The target is the large ribosomal subunit protein uL30 from an unclassified Candidatus Heimdallarchaeota archaeon.

Target sequence: MSEDKVNQKAYAIIRLRGTVNRDYNLETTLKLLRLHKPNHCSIYPVNGPLEGMLRKSKDLVTWGEIDADTVEHLLKKRGELPGKQNKLTDEFVKANSEYKGIKDFAKAVASGDAKLTDIPELQPVFRLNPPKKGFKSLKYSTFQGGDLGYRGDEIKSLINRMA

Starting nanobody, numbered sequentially along the chain: QVQLQESGGGLVQAGGSLRVSCAASGRSLDDYIVAWFRQAPGKEREFLAAMISPDYTEYGDSVRGRFTISRDYAKNSVDLQLDGLRPEDTAVYYCAAVEPGYPINRPSNYAYWGQGTQVTVSS

Here is the predicted structure of the unmutated complex.
């Protein structure tokens, strides 16, 4: 019965650019995704509405399927609770959720079974550094040799260069 | 927290039109996906339409082509224009709000609800 489980997935989404000409609709869409500034990263379960929002903002973001190991890495390195130097811990996750720790939670996030907001007080966005070695181009999509838009499983290597 | 309140319901003859509005206080509606549902007596809540983002909307099959969801920035509201009304559209109309990452057509996914506004369509 465990092998009957339908695979679900999550996107990691990184905002790469600010908007131009005060485009209110794009800023609102990015704020809905919790992507207030460049180099911020959010994670959501994949669904039709999310894919629609990403297509509308494709010139400002990049996204792709994230795995449990990369989510765990993000949570351990960039997971923040309210307060000064208050990092996410296994103990906090265990005390405030059904999960046994960060690794267990990361599996659920990567499979689309959980969202970052399922842990109370956890910052629902990761603040990342600019990538080591920079971007190829913020003008062109990944299919055109740049960095914008869908990048599939290559999102993991980008996150590793930014975390 | 956001608090939602519907208005604009009433009695209308079949074939008529009404506009219902969902106003917010506490937080901006720009922070949420906003949807309209309805519930007729003895029925489950039915998805009607969602404002996923300002220029991205989706509709339930039963109302596609007759109902139009829109955002009114001056009133800070999400409105549903109800055209071509039929007696079977009689229901309490609810607005609801949720963060992204949930299927939009399931009432249980919505965190915030208004109290509802009654729409009654006479033959």
């Amino acid at each position: 019965m465990s092998e009957d489980k339908v695979n679900q997935k999550a996107y990691a989404i990184i905002r790469l650019r600010g908007t131009v000409n005060r485009d209110y609709n794009l800023e609102t869409t990015l704020k809905l995704l919790r992507l207030h500034k460049p180099n911020h990263c959010s994670i959501y379960p994949v669904n039709g509405p999310l894919e629609g929002m990403l297509r509308k903002s494709k010139d400002l973001v990049t996204w792709g399927e994230i795995d449990a190991d990369t989510v765990e890495h993000l949570l351990k390195k960039r997971g923040e609770l309210p307060g000064k130097q208050n990092k996410l811990t296994d103990e906090f996750v265990k005390a405030n959720s059904e999960y046994k720790g960060i690794k267990d939670f990361a599996k659920a996030v990567a499979s689309g079974d959980a969202k970052l907001t399922d842990i109370p007080e956890l910052q629902p966005v990761f603040r990342l550094n600019p990538p080591k070695k920079g971007f190829k181009s913020l003008k062109y999509s990944t299919f055109q040799g740049g960095d914008l838009g869908y990048r599939g499983d290559e999102i993991k290597s980008l996150i590793n260069r930014m975390a | 927290q956001v608090q939602l309140q519907e208005s604009g319901g009433g009695l209308v003859q079949a074939g008529g039109s009404l506009r219902v509005s969902c106003a917010a206080s506490g937080r901006s509606l720009d922070d949420y996906i906003v949807a309209w549902f309805r519930q007729a007596p003895g029925k489950e809540r039915e998805f009607l339409a969602a404002m996923i983002s300002p220029d991205y909307t989706e509709y339930g099959d039963s109302v596609r082509g007759r109902f139009t969801i829109s955002r009114d920035y001056a009133k800070n509201s999400v409105d549903l224009q109800l055209d071509g009304l039929r007696p079977e559209d009689t229901a309490v109309y609810y607005c609801a709000a949720v963060e992204p990452g949930y299927p939009i057509n399931r009432p249980s996914n919505y965190a915030y609800w208004g109290q509802g506004t009654q729409v009654t369509v006479s033959s």

All structures and binding outcomes here are computed predictions, and none comes from an assay.

## Step 1: D30I+S53V

Variant D30I+S53V is annotated as strongly affinity-lowering in the prediction. In the starting design, CDR1 residue D30 hydrogen-bonds to target Y24 and rests against target T28, while S53 in CDR2 only grazes the surface. Both edits replace a polar side chain with a branched hydrophobic one. The variant has no reliable pose, so lost hydrogen bonding and crowding are only possible causes.

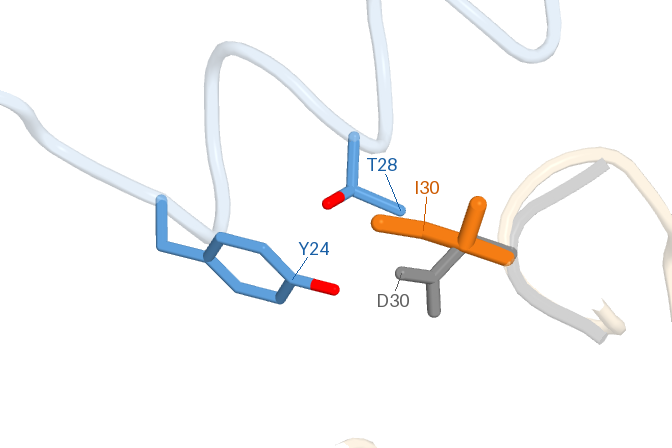
D30I laid onto the earlier design's pose near target Y24 and T28, with the old side chain gray, the new one orange and target residues blue. The close-ups each come from a single predicted structure, whose polar contacts are dashed; the text follows the consensus of the predictions, so the two can differ.

## Step 2: D31Y+P100V

For D31Y+P100V, predicted affinity rises sharply, making this the incumbent. In CDR1, D31 hardly reaches target L32, whereas Y31 lies against target K31. In CDR3, V100 keeps the proline's contacts with target L32 and M53 and adds Y44, though the backbone hydrogen bond to target K115 goes. Binder D30 gains a salt bridge to target K31, and binder E99 loses its bridge to K115. Better nonpolar packing plausibly outweighs the losses, but the credit belongs to the pair.

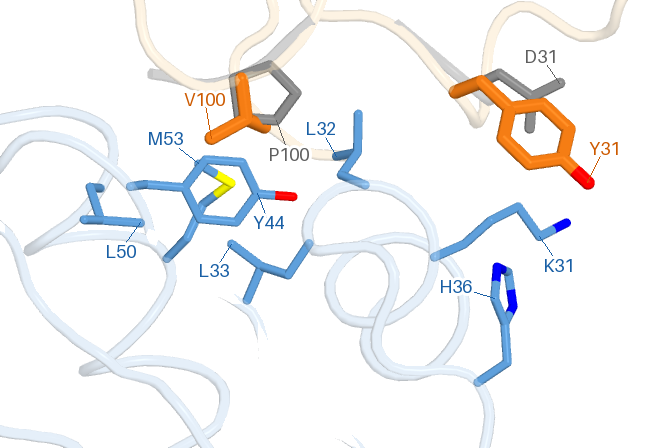
D31Y and P100V with target K31, L32, H36, Y44 and M53.

## Step 3: D55L+R106E

If D55L+R106E is tested, it is expected to come out far behind the incumbent. In CDR2, D55 hydrogen-bonds to target N25 and, through a backbone bond, to K56. Leucine gives up those bonds, stays against both residues and reaches target L26. Binder S53 gains a hydrogen bond to target T29, while binder Y31 leaves target K31 and binder Y102 loses a backbone bond to target N47. CDR3 position 106 has no lasting contact either way, so any effect of its charge reversal is probably indirect.

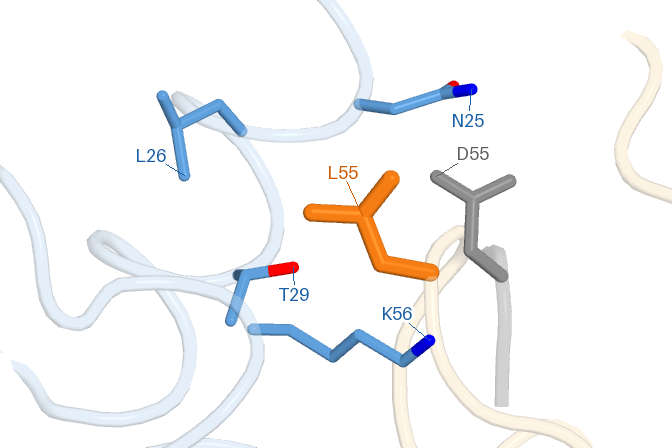
D55L with target N25, L26, T29 and K56.

## Step 4: S28T+D55L+N105T

Variant S28T+D55L+N105T is annotated as affinity-enhancing in the model and becomes the incumbent. L55 again lies against target N25, L26 and K56, and binder S53 again bonds to target T29. Binder positions 28 and 105 make no stable contact before or after. The retained binder R106 now touches target D4, while binder Y31 and Y56 slip off target K31 and K56, respectively. Leucine is evidently compatible with this site, which casts suspicion on R106E in step 3, although the threonines may also contribute.

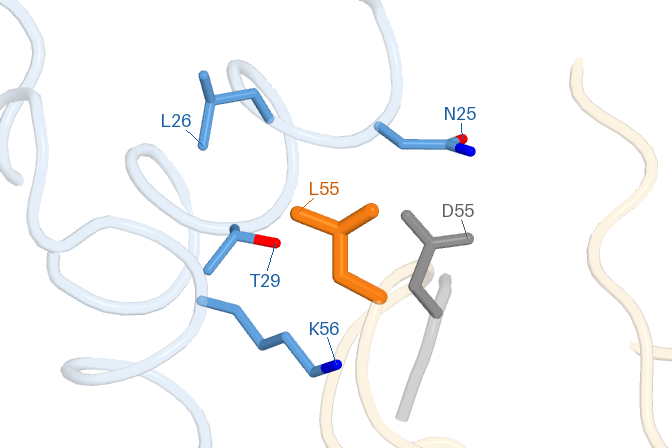
D55L beside target N25, L26, T29 and K56.

## Step 5: I52L+L55G

For I52L+L55G, predicted affinity falls steeply. In the incumbent, CDR2 residue I52 sits on P49 and M53 of a target helix. Leucine moves the branch point of that side chain, and glycine removes the side chain that covers target L26. Either could loosen the loop's fit, but no dependable pose emerges to tell them apart.

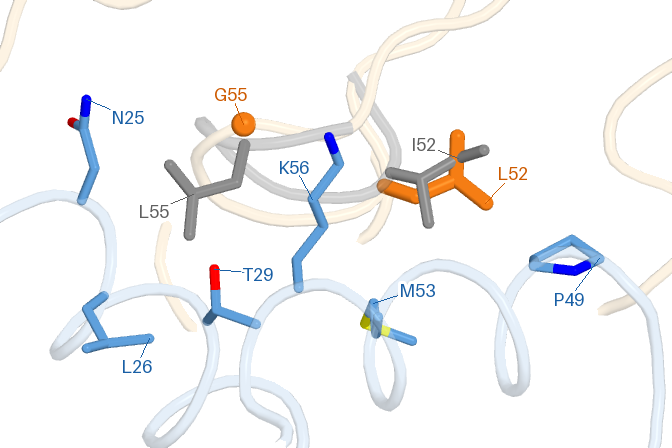
I52L and L55G laid onto the earlier design's pose, near target N25, L26, P49, M53 and K56.

## Step 6: I52V

If I52V is tested, it is predicted to come out ahead of the incumbent, and it is carried forward. Valine keeps isoleucine's branched, nonpolar shape and its contacts with target P49 and M53. The contacts alone do not explain the gain, but the shorter side chain may fit a tight space more comfortably.

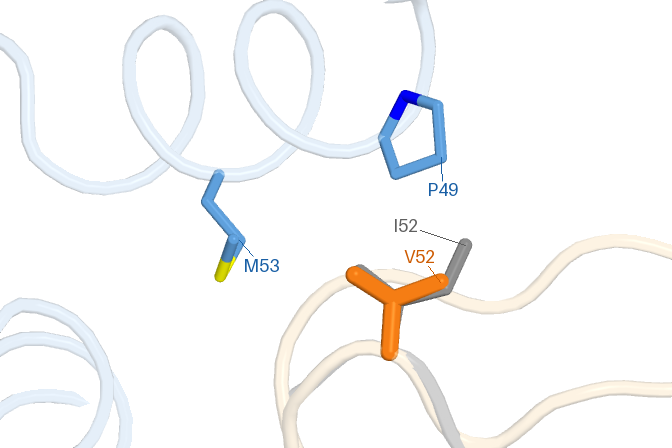
I52V with target P49 and M53.

## Step 7: P54A+P103A

Variant P54A+P103A is annotated as affinity-lowering in the prediction. In CDR2, P54 rests on target N25 and T28, and alanine keeps only N25. CDR3 position 103 merely brushes the target as either residue. The missing T28 contact may matter, as may the extra flexibility of loops without their prolines.

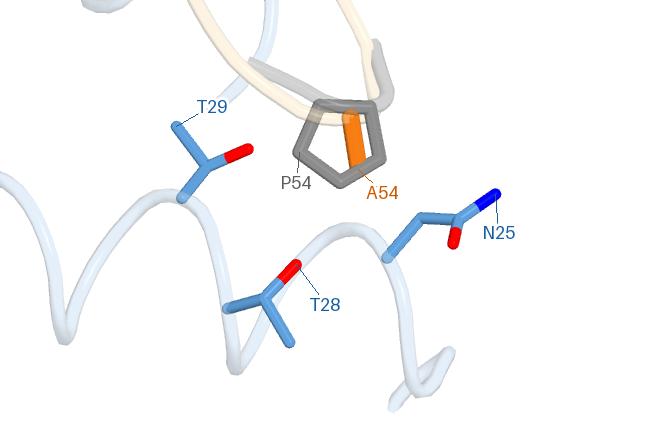
P54A with target N25, T28 and T29.

## Step 8: R27K+Y56F+Y102D

For R27K+Y56F+Y102D, predicted affinity stays about level, and the incumbent is kept. In CDR1, R27 sits near the like-charged target K31, while lysine makes no persistent contact. F56 lies on target G52 as the tyrosine does. In CDR3, D102 exchanges tyrosine's hydrogen bond to target K115 for a salt bridge and adds a backbone bond to target N47. Binder Y31 also gains contacts at target R34 and H36. The new polar interactions bring no net benefit, perhaps because they must compete with water.

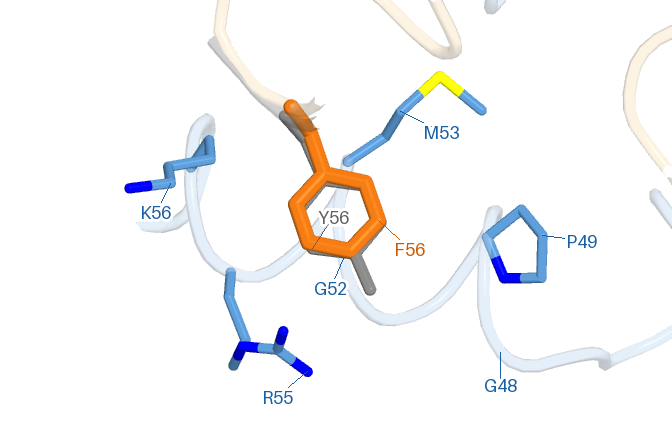
Y56F with target G48, P49, G52 and K56.

## Step 9: Y31V+V52I

If Y31V+V52I is tested, it is expected to come out far behind the incumbent. Binder Y31 by now rests against target H36, which valine is probably too short to reach. V52I undoes step 6, so the variant differs from the step 4 design only by Y31V. That design has a credible pose and this one does not, which points to the tyrosine as important.

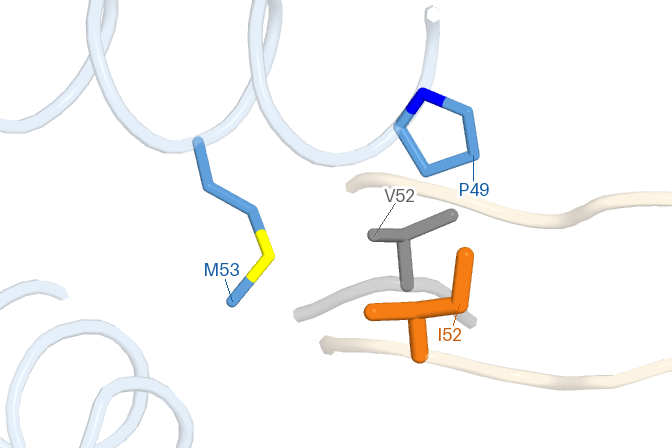
V52I with target P49 and M53.

## Step 10: L55Y

Variant L55Y is annotated as strongly affinity-lowering in the model. Tyrosine keeps leucine's contacts with target N25, L26 and K56 and even hydrogen-bonds to the L26 backbone. However, binder S53 loses its hold on target T29, and binder V52 comes off target M53. The ring seems to displace neighbouring CDR2 residues, at a cost that new contacts from binder Y56 and E99 do not repay.

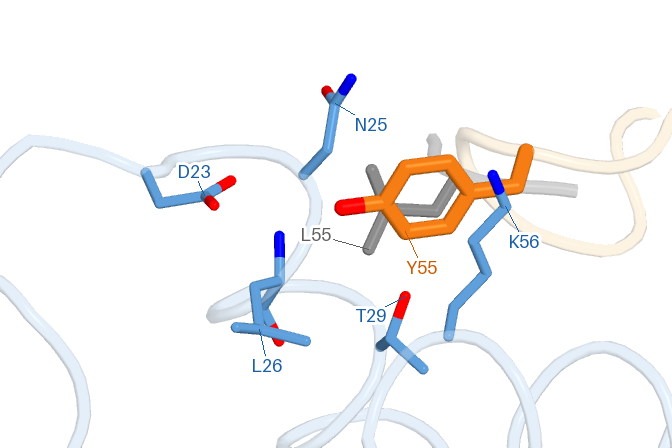
L55Y with target D23, N25, L26, T29 and K56.

## Step 11: L55D+Y56F+R106D

For L55D+Y56F+R106D, predicted affinity drops a long way. D55 recovers its hydrogen bonds to target N25 and K56 but leaves L26, and binder S53 loses its bond to target T29 and its contact with M53. F56 touches target P49 as well as G52. Position 106 has no stable contact as arginine or aspartate. An acid there accompanies a large loss, as in step 3, but the altered CDR2 packing could also be responsible.

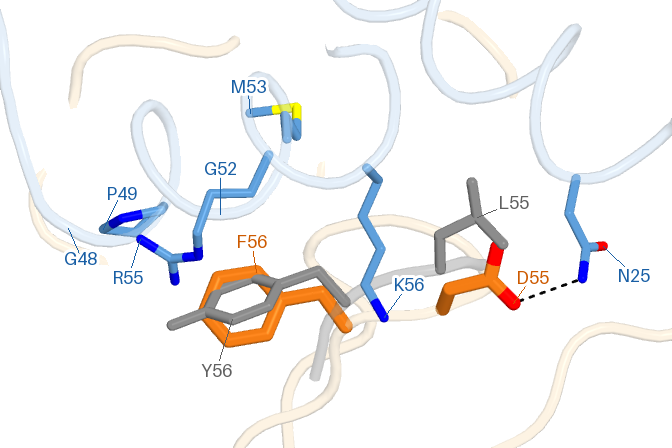
L55D and Y56F with target N25, P49, G52 and K56.

## Step 12: R27V+G101D+P103T

If R27V+G101D+P103T is tested, it is predicted to finish well behind the incumbent. R27V removes the positive charge near target K31, and P103T frees the CDR3 backbone. Binder G101 lies just off target Y44, P45, N47 and K115, where an aspartate may lack room. With no trustworthy pose, the cause remains open.

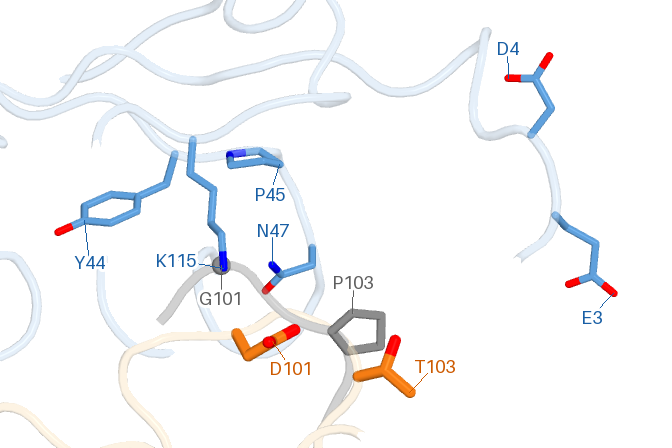
G101D and P103T with target E3, D4, Y44, P45, N47 and K115.

## Step 13: Y32F

Variant Y32F is annotated as affinity-preserving in the prediction, and the incumbent stays. This CDR1 residue only skims target L32 with or without its hydroxyl, which therefore seems dispensable. Binder Y31 gains contacts at target R34 and H36, and binder P103 at target D4, with no clear effect.

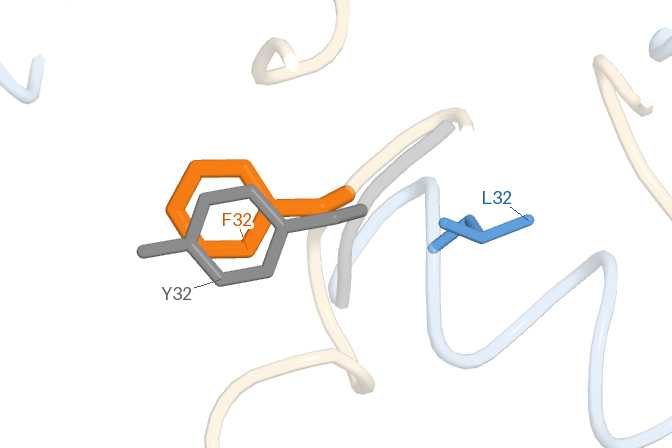
Y32F with target L32.

## Step 14: L55G+Y56F+T105N

For L55G+Y56F+T105N, predicted affinity falls heavily, and no convincing pose is found. Y56F appears in the level variant of step 8, and T105N restores the starting residue at a position without stable contacts. L55G, shared with step 5, is thus the likeliest cause, since it strips away the side chain lying on target N25, L26 and K56. It is never tried alone, however.

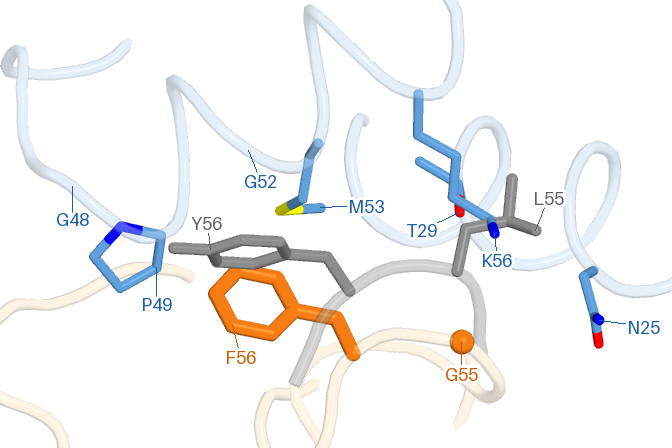
L55G and Y56F with target N25, T29, P49, G52 and K56.

## Step 15: L55Y+G101F+R106N

If L55Y+G101F+R106N is tested, it is expected to trail the incumbent by a wide margin. L55Y is already costly alone in step 10. G101F adds a large ring where the binder runs close to target Y44 and P45, and R106N removes a charge with no regular partner. The pose is too uncertain to show what those edits contribute.

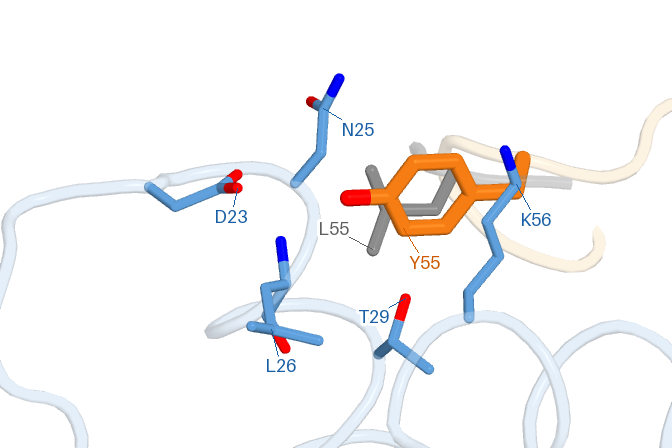
L55Y near target D23, N25, L26, T29 and K56.

## Step 16: V52T

Variant V52T is annotated as strongly affinity-lowering in the model. Threonine has nearly valine's shape, with a hydroxyl in place of a methyl. It keeps the contact with target P49 but loses M53, and binder Y56 picks up P49. The likely problem is a polar group facing a hydrophobic patch that offers it no partner.

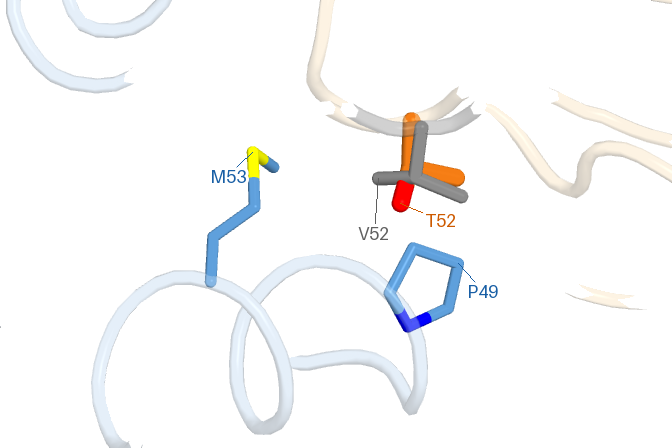
V52T with target P49 and M53.

## Step 17: S53G

For S53G, predicted affinity falls sharply. In the incumbent, binder S53 hydrogen-bonds to target T29 and fits against T29 and M53. Glycine removes the hydroxyl and makes the backbone more flexible. No reliable pose remains, suggesting that this small side chain helps anchor CDR2.

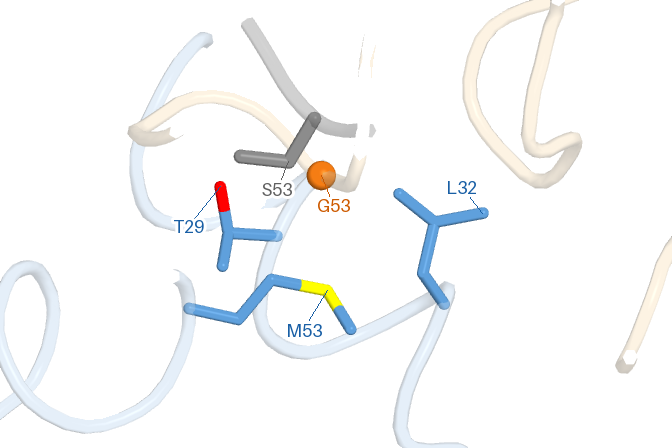
S53G laid onto the earlier design's pose, near target T29, L32 and M53.

## Step 18: P54H+V100W

If P54H+V100W is tested, it is predicted to come out far behind the incumbent. Binder P54 fits against target N25 and T28, and binder V100 nestles among target L32, Y44 and M53. Both edits put bulky rings into occupied spaces. Crowding is a reasonable guess, but the variant cannot be placed with confidence and neither edit is isolated.

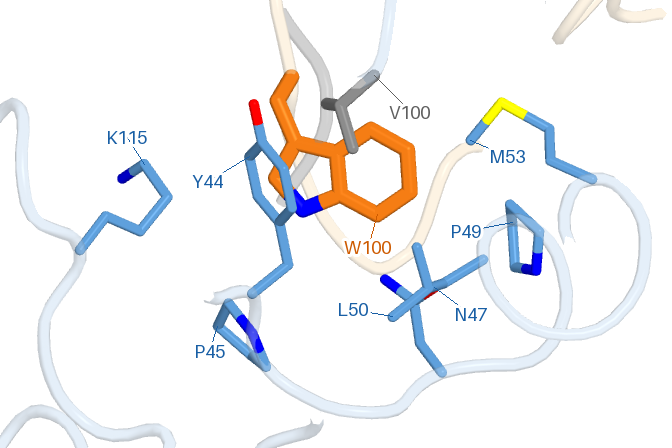
V100W laid onto the earlier design's pose, near target Y44, P49, L50 and M53.

## The final design

The best design is the incumbent from step 6, carrying S28T+D31Y+I52V+D55L+P100V+N105T. It has a confidently modelled interface and is predicted to bind far better than the starting nanobody.

Final sequence: QVQLQESGGGLVQAGGSLRVSCAASGRTLDYYIVAWFRQAPGKEREFLAAMVSPLYTEYGDSVRGRFTISRDYAKNSVDLQLDGLRPEDTAVYYCAAVEVGYPITRPSNYAYWGQGTQVTVSS

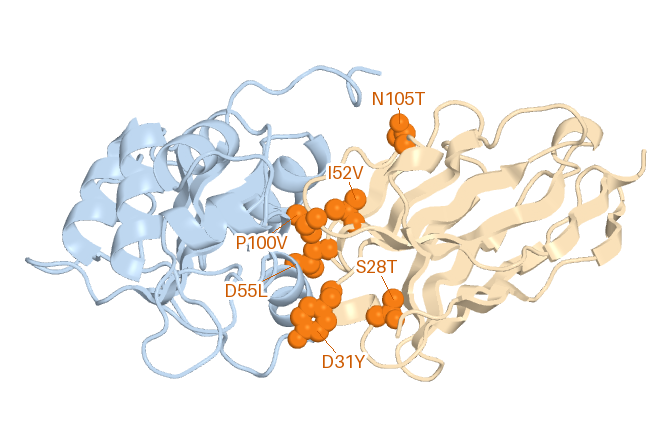
The whole final complex, with the target pale blue, the binder pale orange and the side chains that differ from the start as orange spheres.

## What the target wants

The predictions favor compact side chains fitted against the target helices that carry N25 to L32 and P49 to K56. In CDR2, that means valine at 52 on target P49 and M53, serine at 53 bonding to target T29, proline at 54, and leucine at 55 reaching target L26. In CDR3, valine at 100 covers target L32, Y44 and M53. In CDR1, tyrosine is favored at 31, beside target H36.

Polar contacts surround this core: binder D30 pairs with target K31, binder E99 with target R34, binder Y102 with target K115, and framework Y73 with target N25. The hydroxyls of binder Y32 and Y56 appear optional.

The clearest things to avoid in the binder are threonine at 52, glycine at 53, tyrosine at 55 and valine at 31. Evidence from combined edits also argues against glycine at 55, large rings at 54 and 100, and replacing G101 or R106. An added hydrogen bond or salt bridge does not by itself raise predicted affinity, particularly when it comes at the expense of CDR2 packing.